# Nanobody variants against an L,D-TPase catalytic domain-containing protein

The target is an L,D-TPase catalytic domain-containing protein from Cyanophyceae.

Target sequence: MFKYWQTISSVFVTTLFLSAFSGWINLINSDVAIAQTASRSVRNQDIERLKRSGQRWIEIRLRSQRLLAWQGNRLVYAVVVSTGKSATPTPTGIFNIQTKHPTARMQGEDYNVPDVPHVMYYSGNYGIHGAYWHRSFGIPISHGCTNVAPDHAAWLYRWASVGTPVVVR

Starting nanobody, numbered sequentially rather than by an antibody scheme: EVQLVESGGGLVQPGGSLTLSCAASGFTFSSSLMAWYRQAPGKKRELVAAISPDGSTYYMDSVKGRFTISRDNAKNSVYLQMNSLRAEDTAVYYCARIDPYSGGYTSWGQGTLVTVSS

Computed backbone of the complex, before any changes:
């Protein structure tokens, strides 16, 4: 549900040459306090650490359009979701839930959805939430958030806490 | 002009039932996202239930299993069947048409009062 931007580092150490290649994010235009999230690879060792930890964590699998809820190495919930479309992809990486909202308005350049239920933000404006306005689960149609059918979103919202890891891969 | 006219509100005992109706005109009803909102005194208006053009439904947690939203595209009408009513369901109920895309506009009816009295 969010506009996708690349970022530019603006304060220049004259040693900027060291940042010349790959892996750097440049902020070009920031007309709202919306943070861009760069994709990161998710390593097997990170997954194994979460599985060994015994903690609750969420895995979002972009290719299969699935969200999995884990307790350590035990799968406790699985649901079909809709993540970002190719023009507005859901960034990969390891995140954690930062805020939870029973409802929120979600808006961007070409969308404005009132009363979105069970919203959990995990990186800037990227989140997991209920979607009452469509049934396109299994198809990546969003602006970057993970859309969940409302009943499943309610379950996830009650189950997860601020700090719960979210792995997108 | 968009018009949404609610009816069916009234006084009912706890545990009772009511059916709210909303007659719609002035827009293409069959392709619209329709909803019921409510506002209790001193509280902000809240989304109770929604129904998409394809028939998908949404309910807020506190009414799930008790309320049923439905639509009749031939009659340009949306309904809210309310069962097992509780005192906390007391509110003015509003029919709404939601545009979740460009503009985000919501059109509202005048409302119908539901009072659940012990």
């Amino acid at each position: 549900m969010f506009k996708y931007w690349q970022t530019i580092s603006s304060v220049f150490v004259t040693t900027l040459f060291l940042s010349a290649f790959s892996g750097w994010i440049n902020l070009i235009n920031s007309d709202v306090a919306i943070a861009q999230t760069a994709s990161r690879s998710v390593r097997n060792q990170d997954i194994e650490r979460l599985k060994r930890s015994g903690q609750r964590w969420i895995e979002i699998r972009l290719r299969s359009q699935r969200l999995l809820a884990w307790q350590g190495n035990r799968l406790v919930y699985a649901v079909v979701v809709s993540t970002g479309k190719s023009a507005t992809p859901t960034p990969t990486g390891i995140f954690n839930i930062q805020t939870k909202h029973p409802t929120a308005r979600m808006q961007g350049e070409d969308y404005n959805v009132p009363d979105v239920p069970h919203v959990m933000y995990y990186s800037g404006n990227y989140g997991i939430h209920g979607a009452y306005w469509h049934r396109s689960f299994g198809i990546p149609i969003s602006h970057g958030c993970t859309n969940v059918a409302p009943d499943h979103a309610a379950w996830l919202y009650r189950w997860a806490s601020v700090g719960t890891p979210v792995v997108v891969r | 002009e968009v018009q949404l006219v609610e009816s069916g509100g009234g006084l009912v005992q706890p545990g009772g039932s009511l059916t709210l109706s909303c007659a719609a005109s002035g827009f293409t009803f069959s392709s619209s996202l329709m909803a019921w909102y409510r506002q209790a005194p001193g509280k902000k208006r809240e989304l109770v239930a929604a129904i998409s053009p394809d028939g998908s439904t949404y309910y807020m947690d506190s009414v799930k299993g008790r309320f049923t939203i439905s639509r009749d595209n031939a009659k340009n009408s949306v309904y809210l069947q309310m069962n097992s009513l509780r005192a906390e369901d007391t509110a003015v109920y509003y029919c709404a048409r939601i545009d979740p895309y460009s503009g985000g506009y919501t059109s509202w009816g005048q409302g119908t009062l539901v009072t659940v009295s012990s």

All structures and outcomes here are computational, decided by prediction rather than by an assay.

## CDR3 and CDR2 near target N112 and R135

The first candidate makes Y101E in CDR3 of the starting design, the initial template, where the tyrosine grazes target D110, Y111, N112 and W133. Y101E greatly weakens predicted binding. No reliable pose emerges, but a negative charge near target D110 may be repelled, or the loop may depend on the ring for its shape.

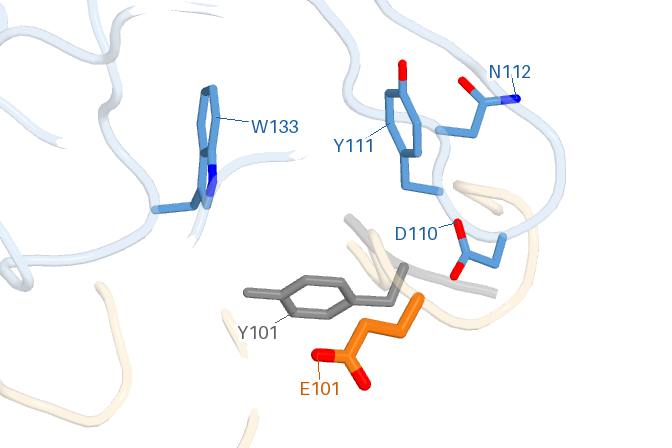
Y101E beside target D110, Y111, N112 and W133, with the old side chain gray, the new one orange and target residues blue. Here and below, any dashes link polar atoms that lie close in one sampled model; the text counts only contacts that most of the models share.

S56G removes a CDR2 side chain that rests against target R135 and hydrogen-bonds to it. The substitution enhances predicted affinity, and this candidate becomes the template. G56 only brushes the arginine, so contacts do not explain the gain; glycine may let the CDR2 turn adopt a more comfortable backbone shape.

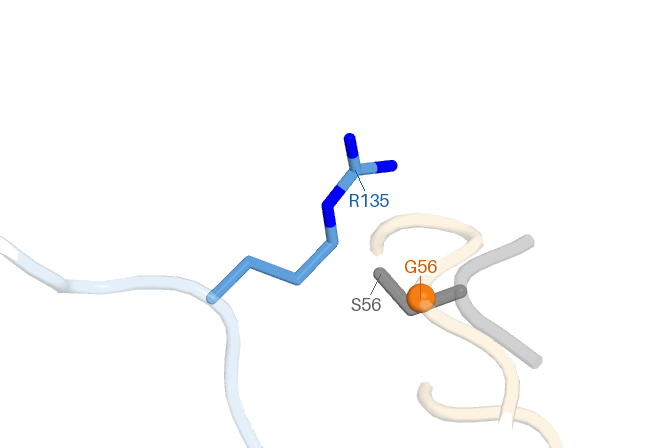
S56G beside target R135.

## The surface facing target Y132 and W133

L33Y replaces a CDR1 leucine that lies against target Y132 and W133. Where this edit is made, computed affinity falls sharply. The complex cannot be modelled with confidence, possibly because a tyrosine ring is too large for the space beside the target's aromatic pair.

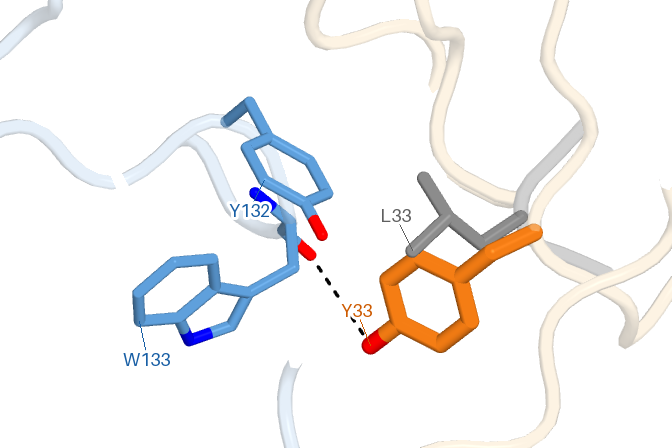
L33Y with target Y132 and W133.

A50I enlarges a CDR2 alanine in contact with target Y132. Set against the template, the variant is a weaker predicted binder. I50 still meets Y132, and binder S102 gains contacts with target E109 and D110, but framework L47 loses its packing against Y132. The branched side chain probably crowds the tyrosine out of its earlier fit.

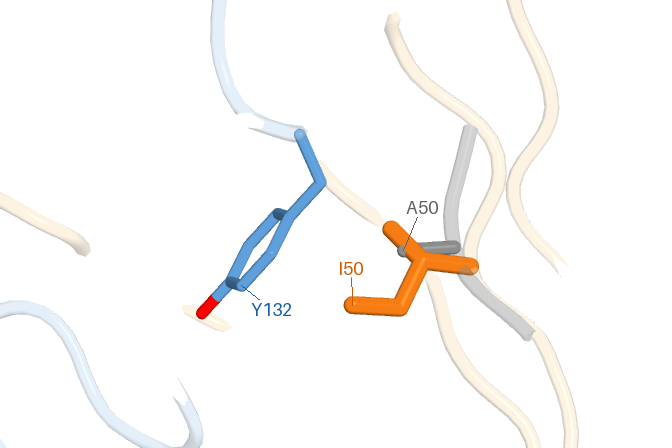
A50I with target Y132.

L33V shortens the CDR1 leucine that touches target Y132 and W133. The edit is predicted to leave the nanobody better able to bind, and it joins S56G in the template. V33 keeps both contacts, while binder D54 now reaches target H134 and binder I98 reaches target Y132. A smaller hydrophobic group seems to let the surfaces settle closer together.

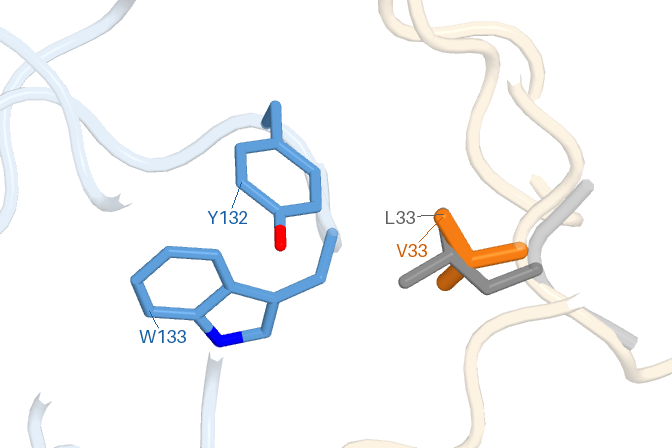
L33V with target Y132 and W133.

P100Y changes a CDR3 proline that contacts target V113 and W133 and shares a backbone-to-backbone hydrogen bond with target N112. It has essentially no effect on predicted binding, and the proline stays. Y100 preserves these interactions, and binder S102 adds hydrogen bonds to the backbone of target E109 and D110 without evident benefit. Either ring apparently supplies enough nonpolar surface.

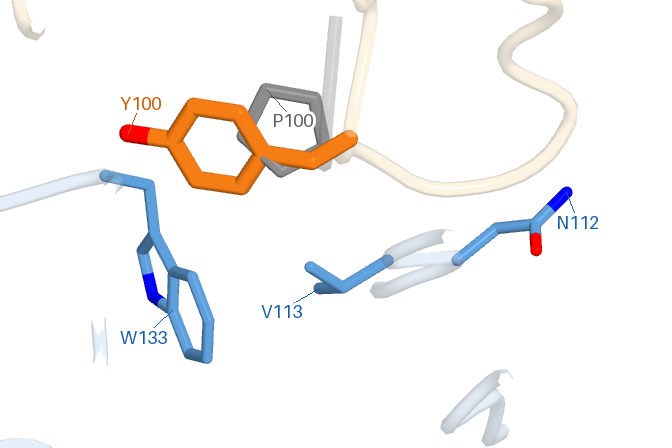
P100Y with target N112, V113 and W133.

S52L replaces a CDR2 serine that sits against target W133. The substitution greatly reduces predicted affinity. No dependable pose is available, but leucine plausibly needs more room than the tryptophan leaves.

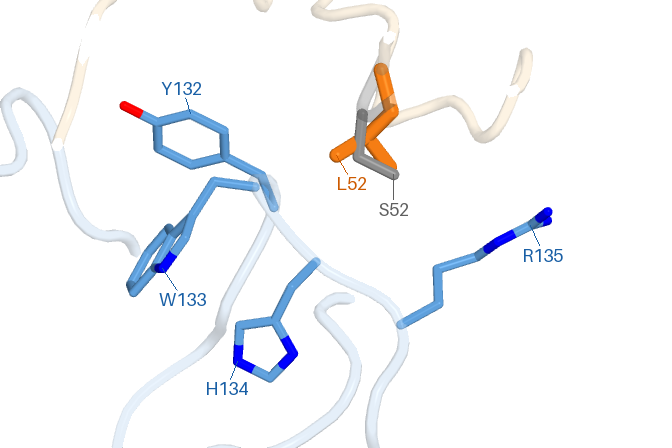
S52L with target Y132, W133, H134 and R135.

Y58V alters a CDR2 tyrosine that spans target P117, Y132 and P150. With this edit, modelled affinity drops steeply. V58 retains Y132 and P150 but no longer reaches P117, and framework L47 also loses touch with Y132. The broad ring seems necessary to cover this nonpolar patch.

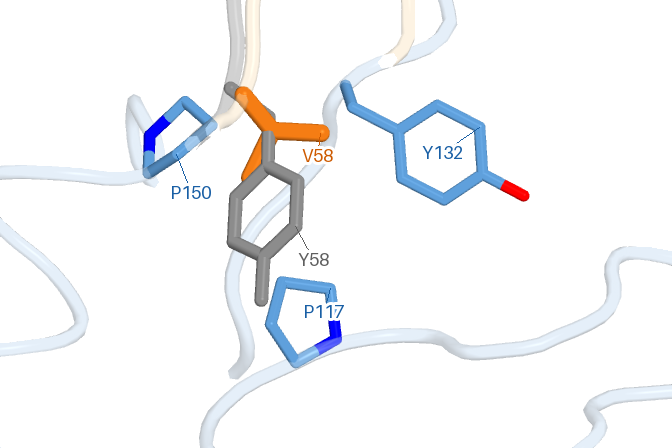
Y58V with target P117, Y132 and P150.

## The loops along target N112 and R135

G103L adds a side chain to a CDR3 glycine whose backbone hydrogen-bonds to target N112. Compared with the template, the variant is a weaker binder in the prediction. L103 keeps that bond and gains no packing, so the contacts leave the loss unexplained; the loop may prefer the backbone freedom of glycine.

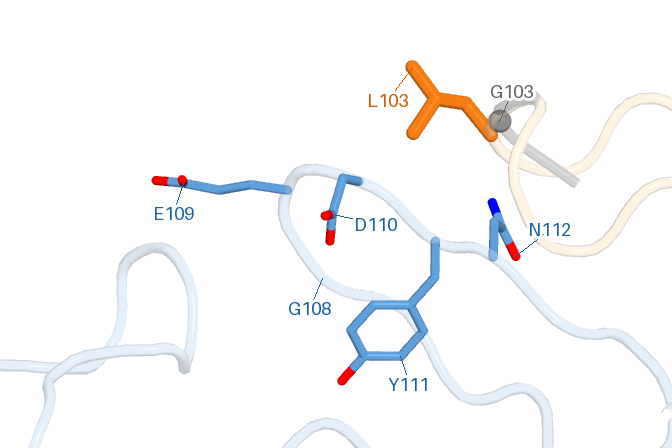
G103L with the target stretch from G108 to N112.

D54Q changes a CDR2 aspartate that lies against target H134 and R135. Its side chain hydrogen-bonds to the backbone of R135, and its own backbone also bonds to that arginine. The variant is expected to be about as able to bind as the template, which keeps D54. Q54 retains its backbone bond and its packing with R135 but loses the other interactions, suggesting that the negative charge is dispensable.

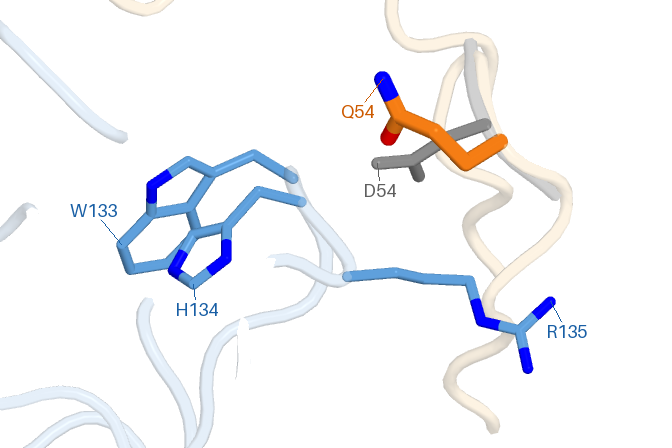
D54Q with target W133, H134 and R135.

D99G strips the side chain from a CDR3 aspartate that only skims target N112. It severely weakens predicted binding. G99 has no consistent target contact, and although binder Y101 gains packing with target Y111, binder P100 loses both its backbone bond to target N112 and its contact with target V113. Glycine probably loosens the loop that positions P100.

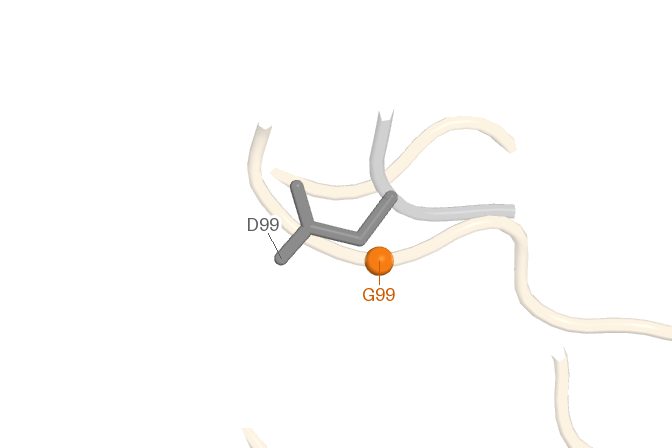
D99G, with no target residue close enough to be drawn.

D99L puts leucine in place of the same aspartate, at the fringe of target N112. The substitution is roughly neutral for predicted affinity and is not carried forward. L99 makes similarly marginal contact. Together with the glycine result, this suggests that the position needs a side chain to restrain the backbone, but no charge.

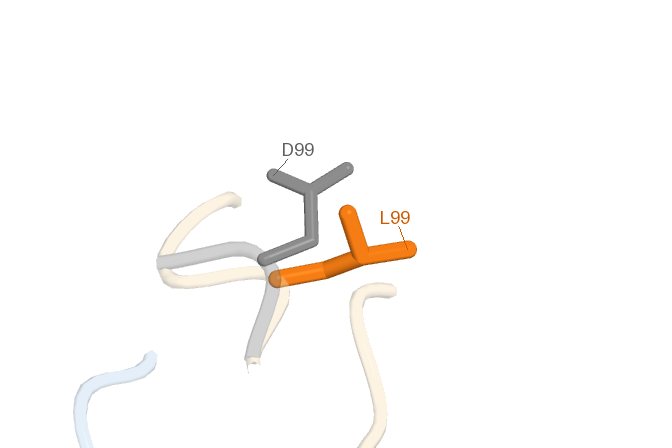
D99L, with no target residue near enough to appear.

D54S shortens the CDR2 aspartate that contacts target H134 and hydrogen-bonds with target R135. Where it is made, predicted affinity falls a long way. No trustworthy pose results. Serine may be too short to lie against R135 as aspartate and glutamine do, although the size of the loss remains unexplained.

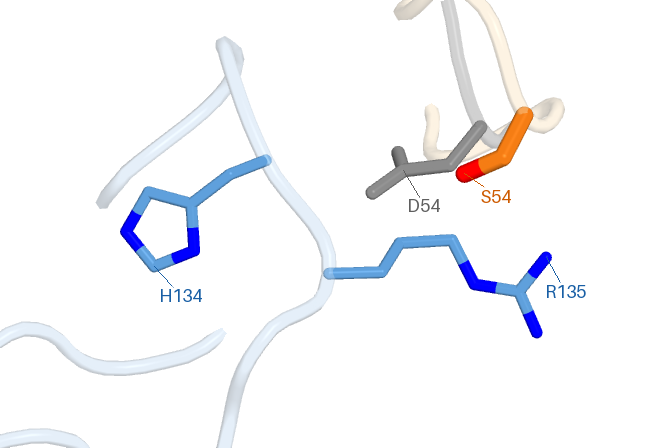
D54S laid onto the template's pose, with target H134 and R135.

P100D introduces a charge at the CDR3 proline that pairs with the backbone of target N112 and touches target V113 and W133. Set against the template, the variant is a far weaker predicted binder. D100 keeps only the V113 contact. Because tyrosine is tolerated here, the likelier cause is a carboxylate against a nonpolar surface rather than the loss of proline's rigidity.

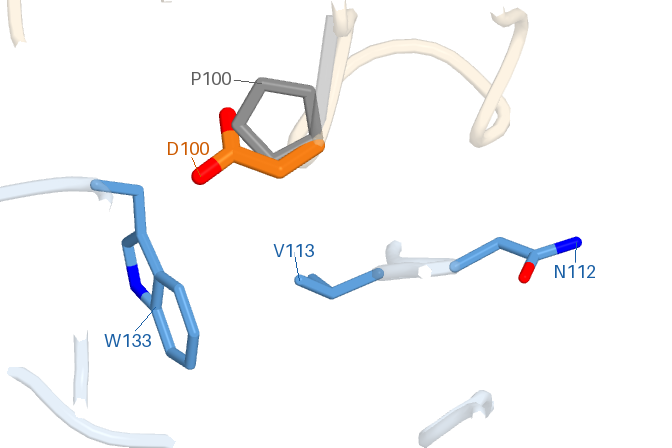
P100D with target N112, V113 and W133.

D54G removes the CDR2 side chain that engages target H134 and R135. The edit is predicted to leave the nanobody less able to bind. Only the bond from the binder's backbone to R135 survives, consistent with a need for side-chain packing there. Glycine costs less than serine, perhaps because it suits the turn better.

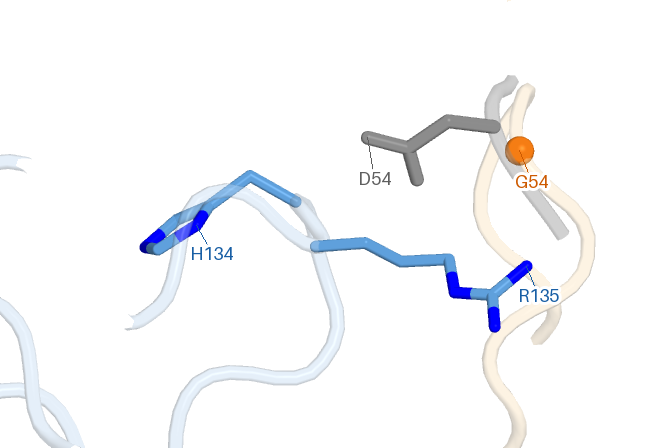
D54G with target H134 and R135.

## CDR2 near target P150 and W133

T57I replaces a CDR2 threonine in glancing contact with target P150. It improves predicted binding and enters the template. I57 still only grazes P150, and binder D54 loses the bond from its own backbone to target R135, so the contacts do not account for the gain. Isoleucine may steady the strand that carries binder Y58.

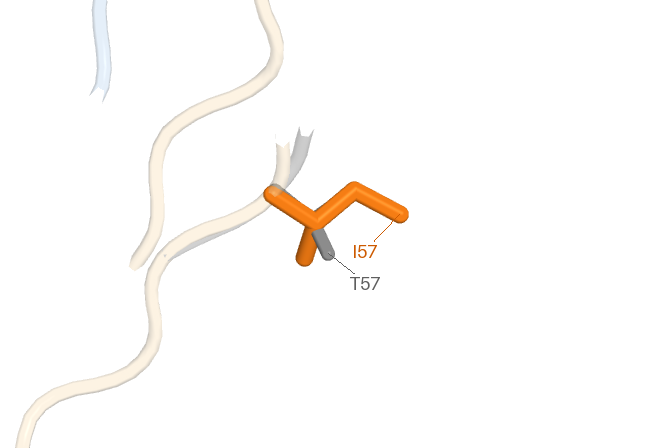
T57I, with no target residue close enough to be drawn.

S52T adds a methyl group to the CDR2 serine resting on target W133. The substitution reduces predicted affinity. T52 still meets W133, and binder D54 regains the bond from its backbone to target R135, but D54 loses its contact with target H134 and its bond to the R135 backbone. As with leucine, extra bulk seems to disturb a close fit, though less severely.

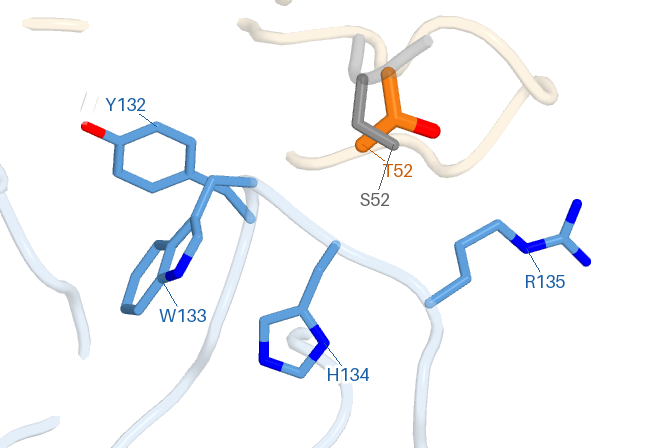
S52T with target Y132, W133, H134 and R135.

## The whole interface

The best design carries L33V/S56G/T57I. It is predicted to bind far better than the starting nanobody, and its interface is modelled with confidence.

Final sequence: EVQLVESGGGLVQPGGSLTLSCAASGFTFSSSVMAWYRQAPGKKRELVAAISPDGGIYYMDSVKGRFTISRDNAKNSVYLQMNSLRAEDTAVYYCARIDPYSGGYTSWGQGTLVTVSS

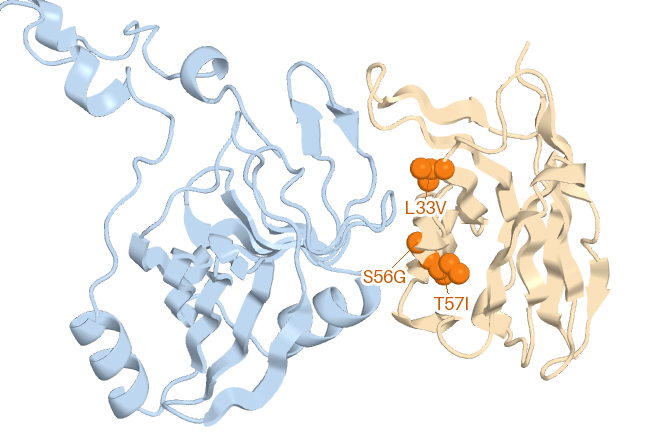
The final complex, with the target pale blue, the binder pale orange and the side chains that differ from the start as orange spheres.

The predictions favor compact binder residues against target Y132 and W133: valine at 33, alanine at 50 and serine at 52. Beside them, they favor the broad ring of binder Y58 across target P117, Y132 and P150. Binder position 54 does best with a side chain long enough to lie against target R135, either aspartate or glutamine. Glycine at 56 and isoleucine at 57 are preferred despite little direct contact, possibly through their effect on the shape of CDR2.

In CDR3, the predictions favor proline or tyrosine at 100, covering target V113 and W133 while the backbone pairs with target N112. They also favor aspartate or leucine at 99, tyrosine at 101 and glycine at 103. The final model has further contacts that no edit tests directly: binder Y37 hydrogen-bonds to target D115, binder K64 forms a salt bridge with target D151, and binder L47 and I98 help cover target Y132.

The changes to avoid, by these predictions, are added bulk at binder positions 33, 50, 52 and 103, serine or glycine at 54, valine in place of the ring at 58, glycine at 99, and acidic side chains at 100 or 101.